# Substitutions in a nanobody directed at a bacterial TIR domain-containing protein

The starting design is a 125-residue nanobody that sits against helices and an adjoining loop of a TIR domain-containing protein from a Chloroflexota bacterium. All structures and outcomes described here are computed predictions rather than experimental findings.

Target sequence: MTRTVFLSFAAEDQWLASALRSEAEHRGGGLEFRDSAVWEPFGRARRAHVERLLRACSATICLVGKTTWRSDAVNWEIRKSRQLGKRVIAVRLSPEVSRFPEALIKPGVTVLPRDIEEVARALDVAA

Starting binder: QVQLVESGGGSVQAGGSLRLSCAASGNISGIVQMGWFRQGPGKEREGVASIIRSSGTTYYTDSVKGRFTISQDNAKNTIYLQMNSLKPEDTAMYFCAGDAPRRDSLGSGKSTFYWGRGTQVTVSS

The two are predicted to dock like this:
Amino acid sequence: MTRTVFLSFAAEDQWLASALRSEAEHRGGGLEFRDSAVWEPFGRARRAHVERLLRACSATICLVGKTTWRSDAVNWEIRKSRQLGKRVIAVRLSPEVSRFPEALIKPGVTVLPRDIEEVARALDVAA
Amino acid sequence: QVQLVESGGGSVQAGGSLRLSCAASGNISGIVQMGWFRQGPGKEREGVASIIRSSGTTYYTDSVKGRFTISQDNAKNTIYLQMNSLKPEDTAMYFCAGDAPRRDSLGSGKSTFYWGRGTQVTVSS
């Protein structure tokens, strides 16, 4: 069964998110990533669209890059994911990332390196 | 179909320079962003630099800022990576990549992400 996962990330990290999606596709094994139109303004219409996507996803992954901690969109998406009862996992986009979105910081949050096998393993356990 | 062909890799002493090229061919009209990833021995593949084709806006990972410069020649559908002040830590296979994002019927992100075969860069101390 395909596992559909929402990706939350800062706009500057779009191409890194696309690369991870490509790695998941080449791996096979039923991971499918969804994201919102990060190019559109973060307003009511985009928030409604994101909520619809989140309801269709089994989990949310926050891709944490250099500026992710201060993204209003990312922080909102994480809070909404938790409100909808979705598991939230963090993935560092590089080893040097040290600052996380406030909404992500909770005891026991899973933080992974940027490695599609680690991501797949973590999500199989969560199922 | 899209093909990305890298060239310019090789061996150089620390402090030296190399210039990588990546030529894109085929149905490239949908590619909005091109750039470079690298993978060193025992390490994860990481983004290095990218450029947005329409605006020329560039992005760099922190470890290469000030040393590497990405540029493009859109008439030739080619991007370049000028690598200066090379360090042994820069030793890796360097992959050209191109992102052709799309939206599905739900407006969700969907993309075809193209990879080159890679070119080896080795920096000796």

Numbering is sequential along each chain and follows no antibody scheme. Binder residues Q33 in CDR1, F37 in the framework, S50 in CDR2, and A97 and F113 in CDR3 gather around target W15. CDR3 also makes polar contacts with target S18, R34, D35 and H49, while framework D62 forms a salt bridge with target K66.

## M to V at position 34

The first round changes M34 in CDR1, which only grazes target W15, to V. Introducing this substitution leaves predicted affinity essentially unchanged, and the starting design remains the current lead. V34 is equally peripheral. Binder D62 and P101 stop packing against target K66 and W39, respectively, at no apparent cost.

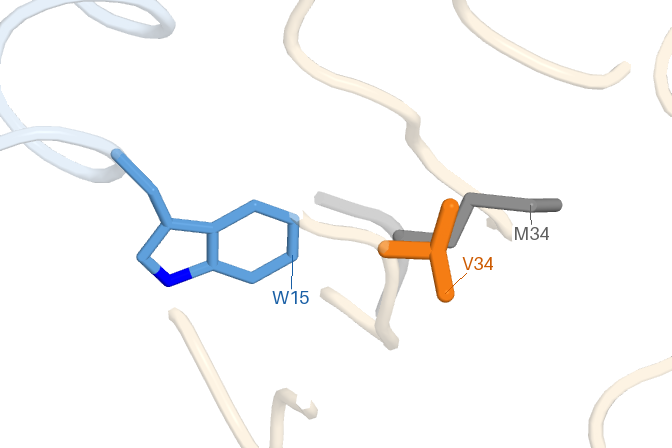
M to V at position 34 beside target W15, with the old side chain gray, the new one orange and the target blue. Each close-up shows one of several predicted models, with close polar atoms joined by dashes; the text follows the consensus of the predictions, so the two can differ.

## F to W at position 113

Binder F113, which rests against target W15, S18, A19 and S22, becomes W. This variant should bind far less avidly than the current lead and is dropped. It cannot be placed reliably on the target, perhaps because the larger ring does not fit against the helix.

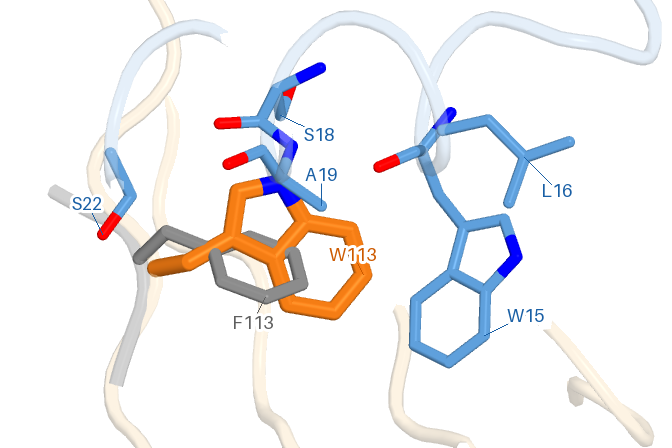
F to W at position 113, overlaid on the earlier pose, with target W15, L16, S18, A19 and S22.

## L to D at position 106 and K to I at position 110

In CDR3, L106 lightly contacts target H49 and K110 brushes target R21. Changing them to D and I, respectively, is predicted to be neutral for binding, and neither is kept. D106 forms a salt bridge with target R34 and a backbone hydrogen bond to H49, while I110 lies against target R21. These gains may be offset at binder D62, which loses its packing with target K66 and approaches the similarly charged target E96.

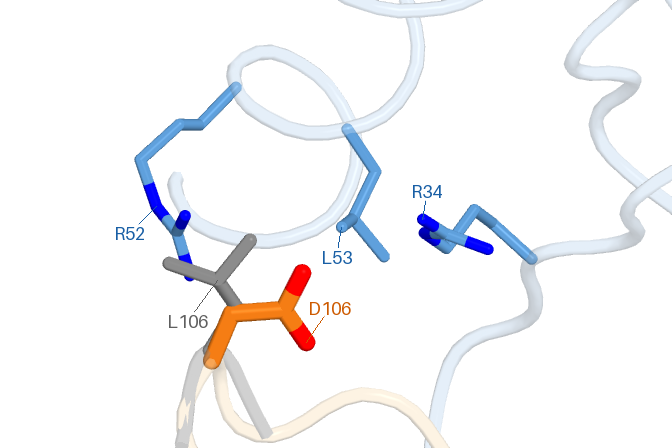
L to D at position 106, with target R34, R52 and L53.

## G to Y at position 35

G35 in CDR1, in marginal contact with target W15, becomes Y. The substitution sharply decreases predicted affinity and is discarded. No dependable binding geometry emerges. A bulky ring here plausibly takes up room that target W15 needs.

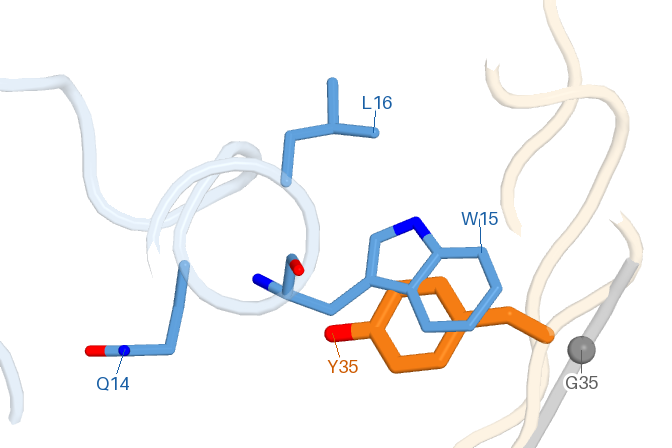
G to Y at position 35, overlaid on the earlier pose, with target Q14, W15 and L16.

## G to R at position 109

Binder G109, whose backbone hydrogen-bonds to that of target D35, becomes R. This binder should bind less avidly than the current lead, so G stays. R109 preserves the bond and reaches target Q14 and W39, but brings positive charge near target R21, and binder P101 loses its packing against W39. Repulsion, or the loss of glycine's backbone freedom, may outweigh the added contact.

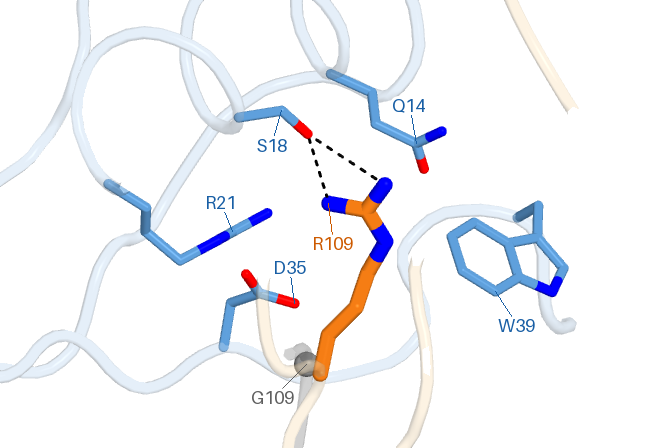
G to R at position 109, with target Q14, S18, R21, D35 and W39.

## Y to I at position 59

Y59 in CDR2 leans on target E12. Replacing it with I is a neutral change for modelled binding and is not carried forward. I59 scarcely reaches E12, and the packing of binder D62 on target K66 and binder P101 on target W39 lapses, while binder E44 meets target D115. The aromatic ring therefore seems dispensable in this design.

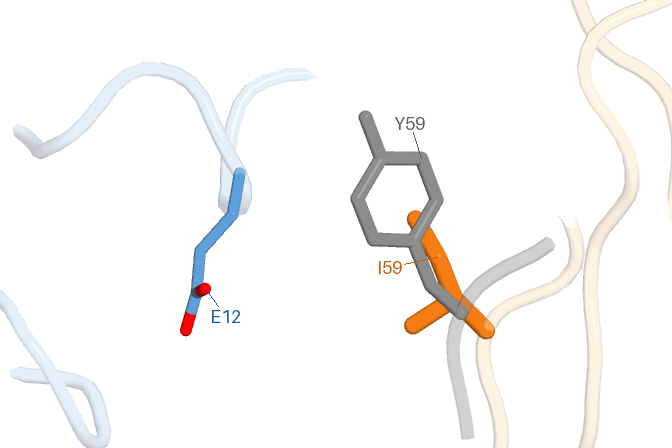
Y to I at position 59, with target E12.

## L to P at position 106

Binder L106, with its slight contact to target H49, now becomes P. Introducing proline leaves predicted affinity about the same, and the current lead stands. P106 has no persistent contact, but binder S111 settles against target S22 and E25, with a backbone hydrogen bond to the latter. Binder D62 and P101 again lose their packing. The loop seems able to trade one set of contacts for another.

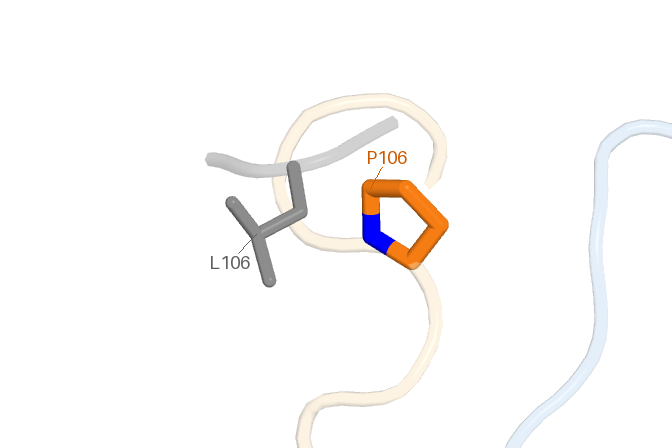
L to P at position 106, with the old binder overlaid on the new pose and no target residue near enough to draw.

## S to R at position 108 and F to N at position 113

Binder S108 hydrogen-bonds to the backbone of target D35, and F113 covers target W15, S18, A19 and S22. With R and N in their respective places, the binder should bind far less avidly than the current lead, and both are rejected. The complex has no well-defined arrangement. Losing hydrophobic cover or the serine's hydrogen bond could be responsible, but the effects cannot be separated.

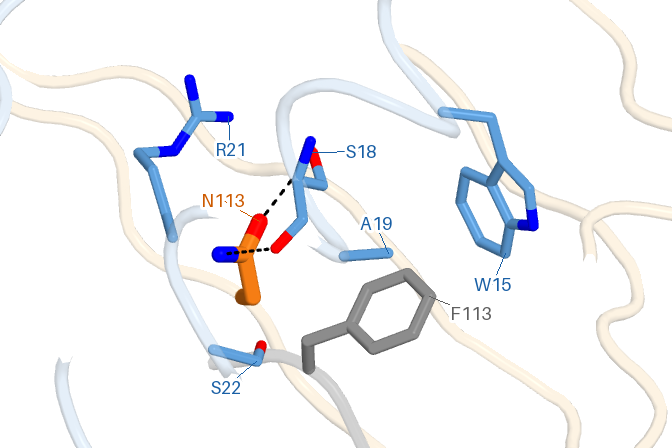
F to N at position 113, with target W15, S18, A19, R21 and S22.

## G to A at position 107 and F to L at position 113

Binder G107, whose backbone bonds to target H49, becomes A, while F113, on the helix bearing target W15, becomes L. The pair is a large setback for predicted binding and is set aside. Its placement is too uncertain to assign contacts. Alanine may strain the loop, or leucine may match the helix poorly, and neither can be blamed individually.

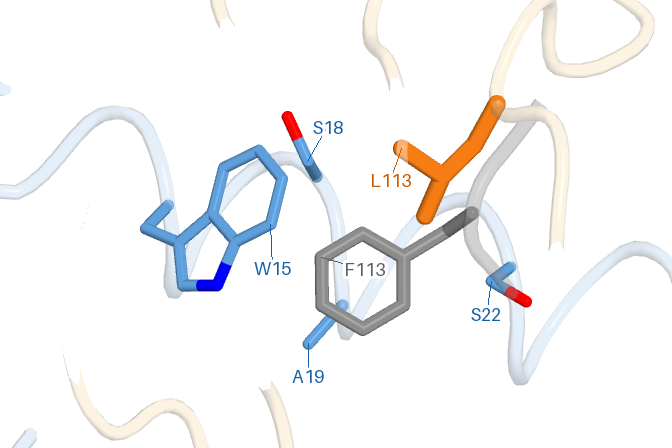
F to L at position 113, with target W15, S18, A19 and S22.

## S to G at position 111 and F to M at position 113

Binder S111, which skims target S18, R21 and E25, becomes G, and F113, against target W15, S18, A19 and S22, becomes M. Introducing both increases predicted affinity, and this variant becomes the current lead.

M113 keeps the same partners, and the G111 backbone hydrogen-bonds to target E25. In the framework, W36 gains a backbone hydrogen bond to target W15, while E44 and R45 engage target R114 through a salt bridge and a backbone bond. Binder K65 no longer sits near the like charge of target K66, although binder P101 loses its packing on target W39 and binder W115 its bond to target S22. Two flexible residues may let the binder seat more comfortably, but the credit belongs to the pair.

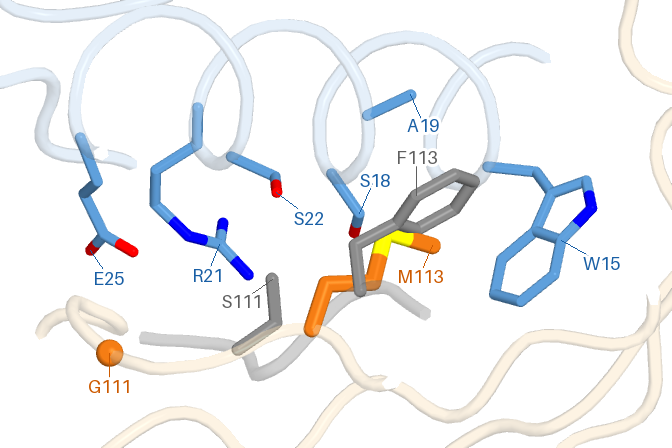
S to G at position 111 and F to M at position 113, with target W15, S18, A19, R21, S22 and E25.

## T to P at position 112

Binder T112, which just reaches target E25, becomes P. The variant should bind much less avidly than the current lead and is not retained. It has no trustworthy docked structure. Proline restricts the backbone and removes an amide hydrogen, which could displace the neighbouring G111 and M113.

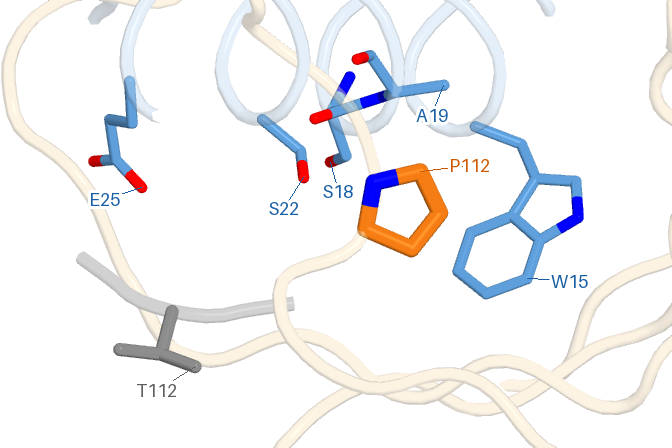
T to P at position 112, overlaid on the earlier pose, with target W15, S18, A19, S22 and E25.

## G to T at position 111

Binder G111 makes a backbone hydrogen bond to target E25. Changing it to T is a setback for predicted binding, so G is kept. T111 presses against target R21 but loses that bond, suggesting that a branched side chain hinders the backbone's approach to the helix.

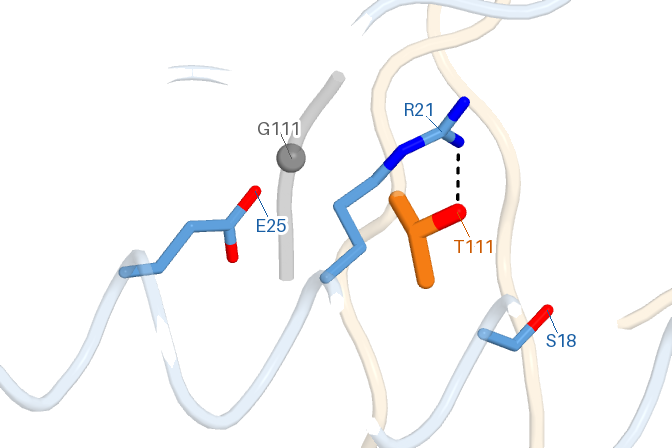
G to T at position 111, with target S18, R21 and E25.

## G to D at position 109

In the current lead, G109 has only faint contact with target R21, F33, R34 and D35. Introducing D decreases predicted affinity, and the substitution is dropped. D109 forms a hydrogen bond between its backbone and that of target D35, but the two negative side chains lie close together. As with arginine, the cost may come from a nearby like charge or from reduced flexibility.

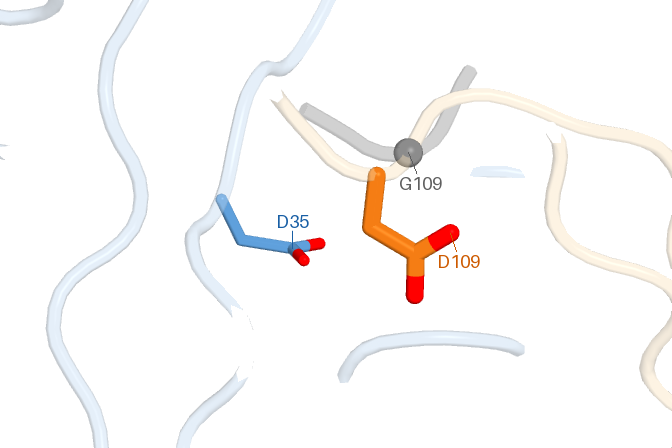
G to D at position 109, with target D35.

## P to R at position 101

P101 in CDR3, now only brushing target R21, becomes R. This binder should bind more avidly than the current lead and takes its place. R101 forms a salt bridge with target D35, which appears to outweigh its proximity to the positive R21. Other shifts may contribute: binder V32 and Q33 gain packing against target W39 and Q14, respectively, and the backbone of binder A49 bonds to target W15. In exchange, binder R45 loses its bond to target R114, and binder D99 and M113 lose packing against target S18 and A19, respectively.

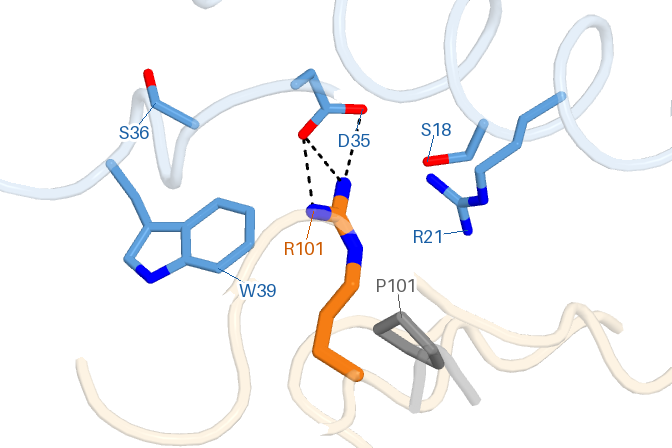
P to R at position 101, with target S18, R21, D35, S36 and W39.

## Q to I at position 33

Q33 in CDR1 lies against target Q14 and W15. Substituting I is an improvement for predicted binding and is carried forward. I33 keeps both contacts and adds target W39, although binder Y59 loses its hydrogen bond and packing with Q14. A hydrophobic side chain probably suits the two tryptophans better than a polar amide does.

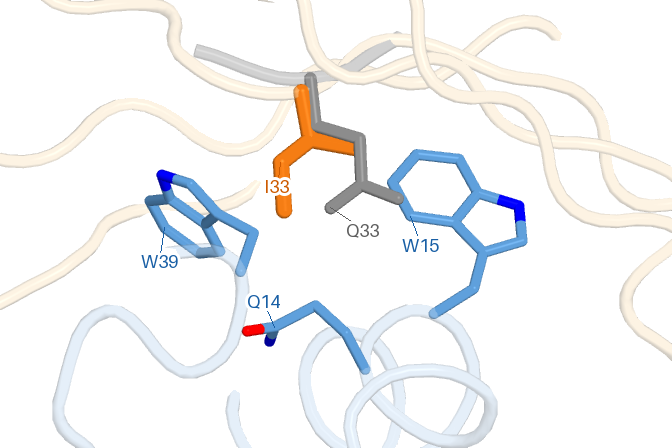
Q to I at position 33, with target Q14, W15 and W39.

## The resulting design and the target's preferences

The best design overall combines Q to I at position 33, P to R at position 101, S to G at position 111 and F to M at position 113. It is predicted to bind far better than the start, with a confidently modelled interface.

Final binder: QVQLVESGGGSVQAGGSLRLSCAASGNISGIVIMGWFRQGPGKEREGVASIIRSSGTTYYTDSVKGRFTISQDNAKNTIYLQMNSLKPEDTAMYFCAGDARRRDSLGSGKGTMYWGRGTQVTVSS

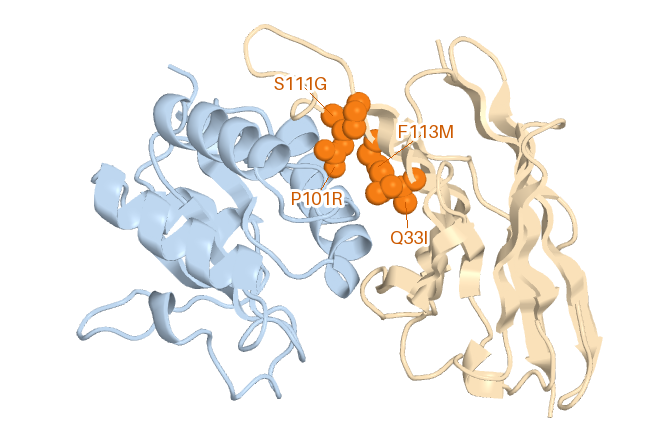
The final complex, with the target pale blue, the binder pale orange and side chains that differ from the start as orange spheres.

The predictions favor a close, largely hydrophobic fit around the target's tryptophans. Binder I33, F37, S50, A97 and M113 enclose target W15, supported by backbone bonds from binder W36 and A49, while binder V32, I33 and I52 cover target W39. Extra bulk near target W15, as with Y at binder position 35 or W at 113, is strongly disfavored. Position 113 accommodates F, or M alongside G111, whereas L and N appear only in poorly performing pairs.

Around this core, the predictions favor complementary charges: binder R101 with target D35, binder D99 with target R21, binder D104 with target R34, binder K110 with target E32, and binder D62 with target K66. Binder positions 34, 59, 106 and 110 tolerate the substitutions tried in the starting design. Other parts of CDR3 are more demanding, and there the predictions favor keeping G at 109 and 111 while avoiding either charge at 109, threonine at 111 and proline at 112.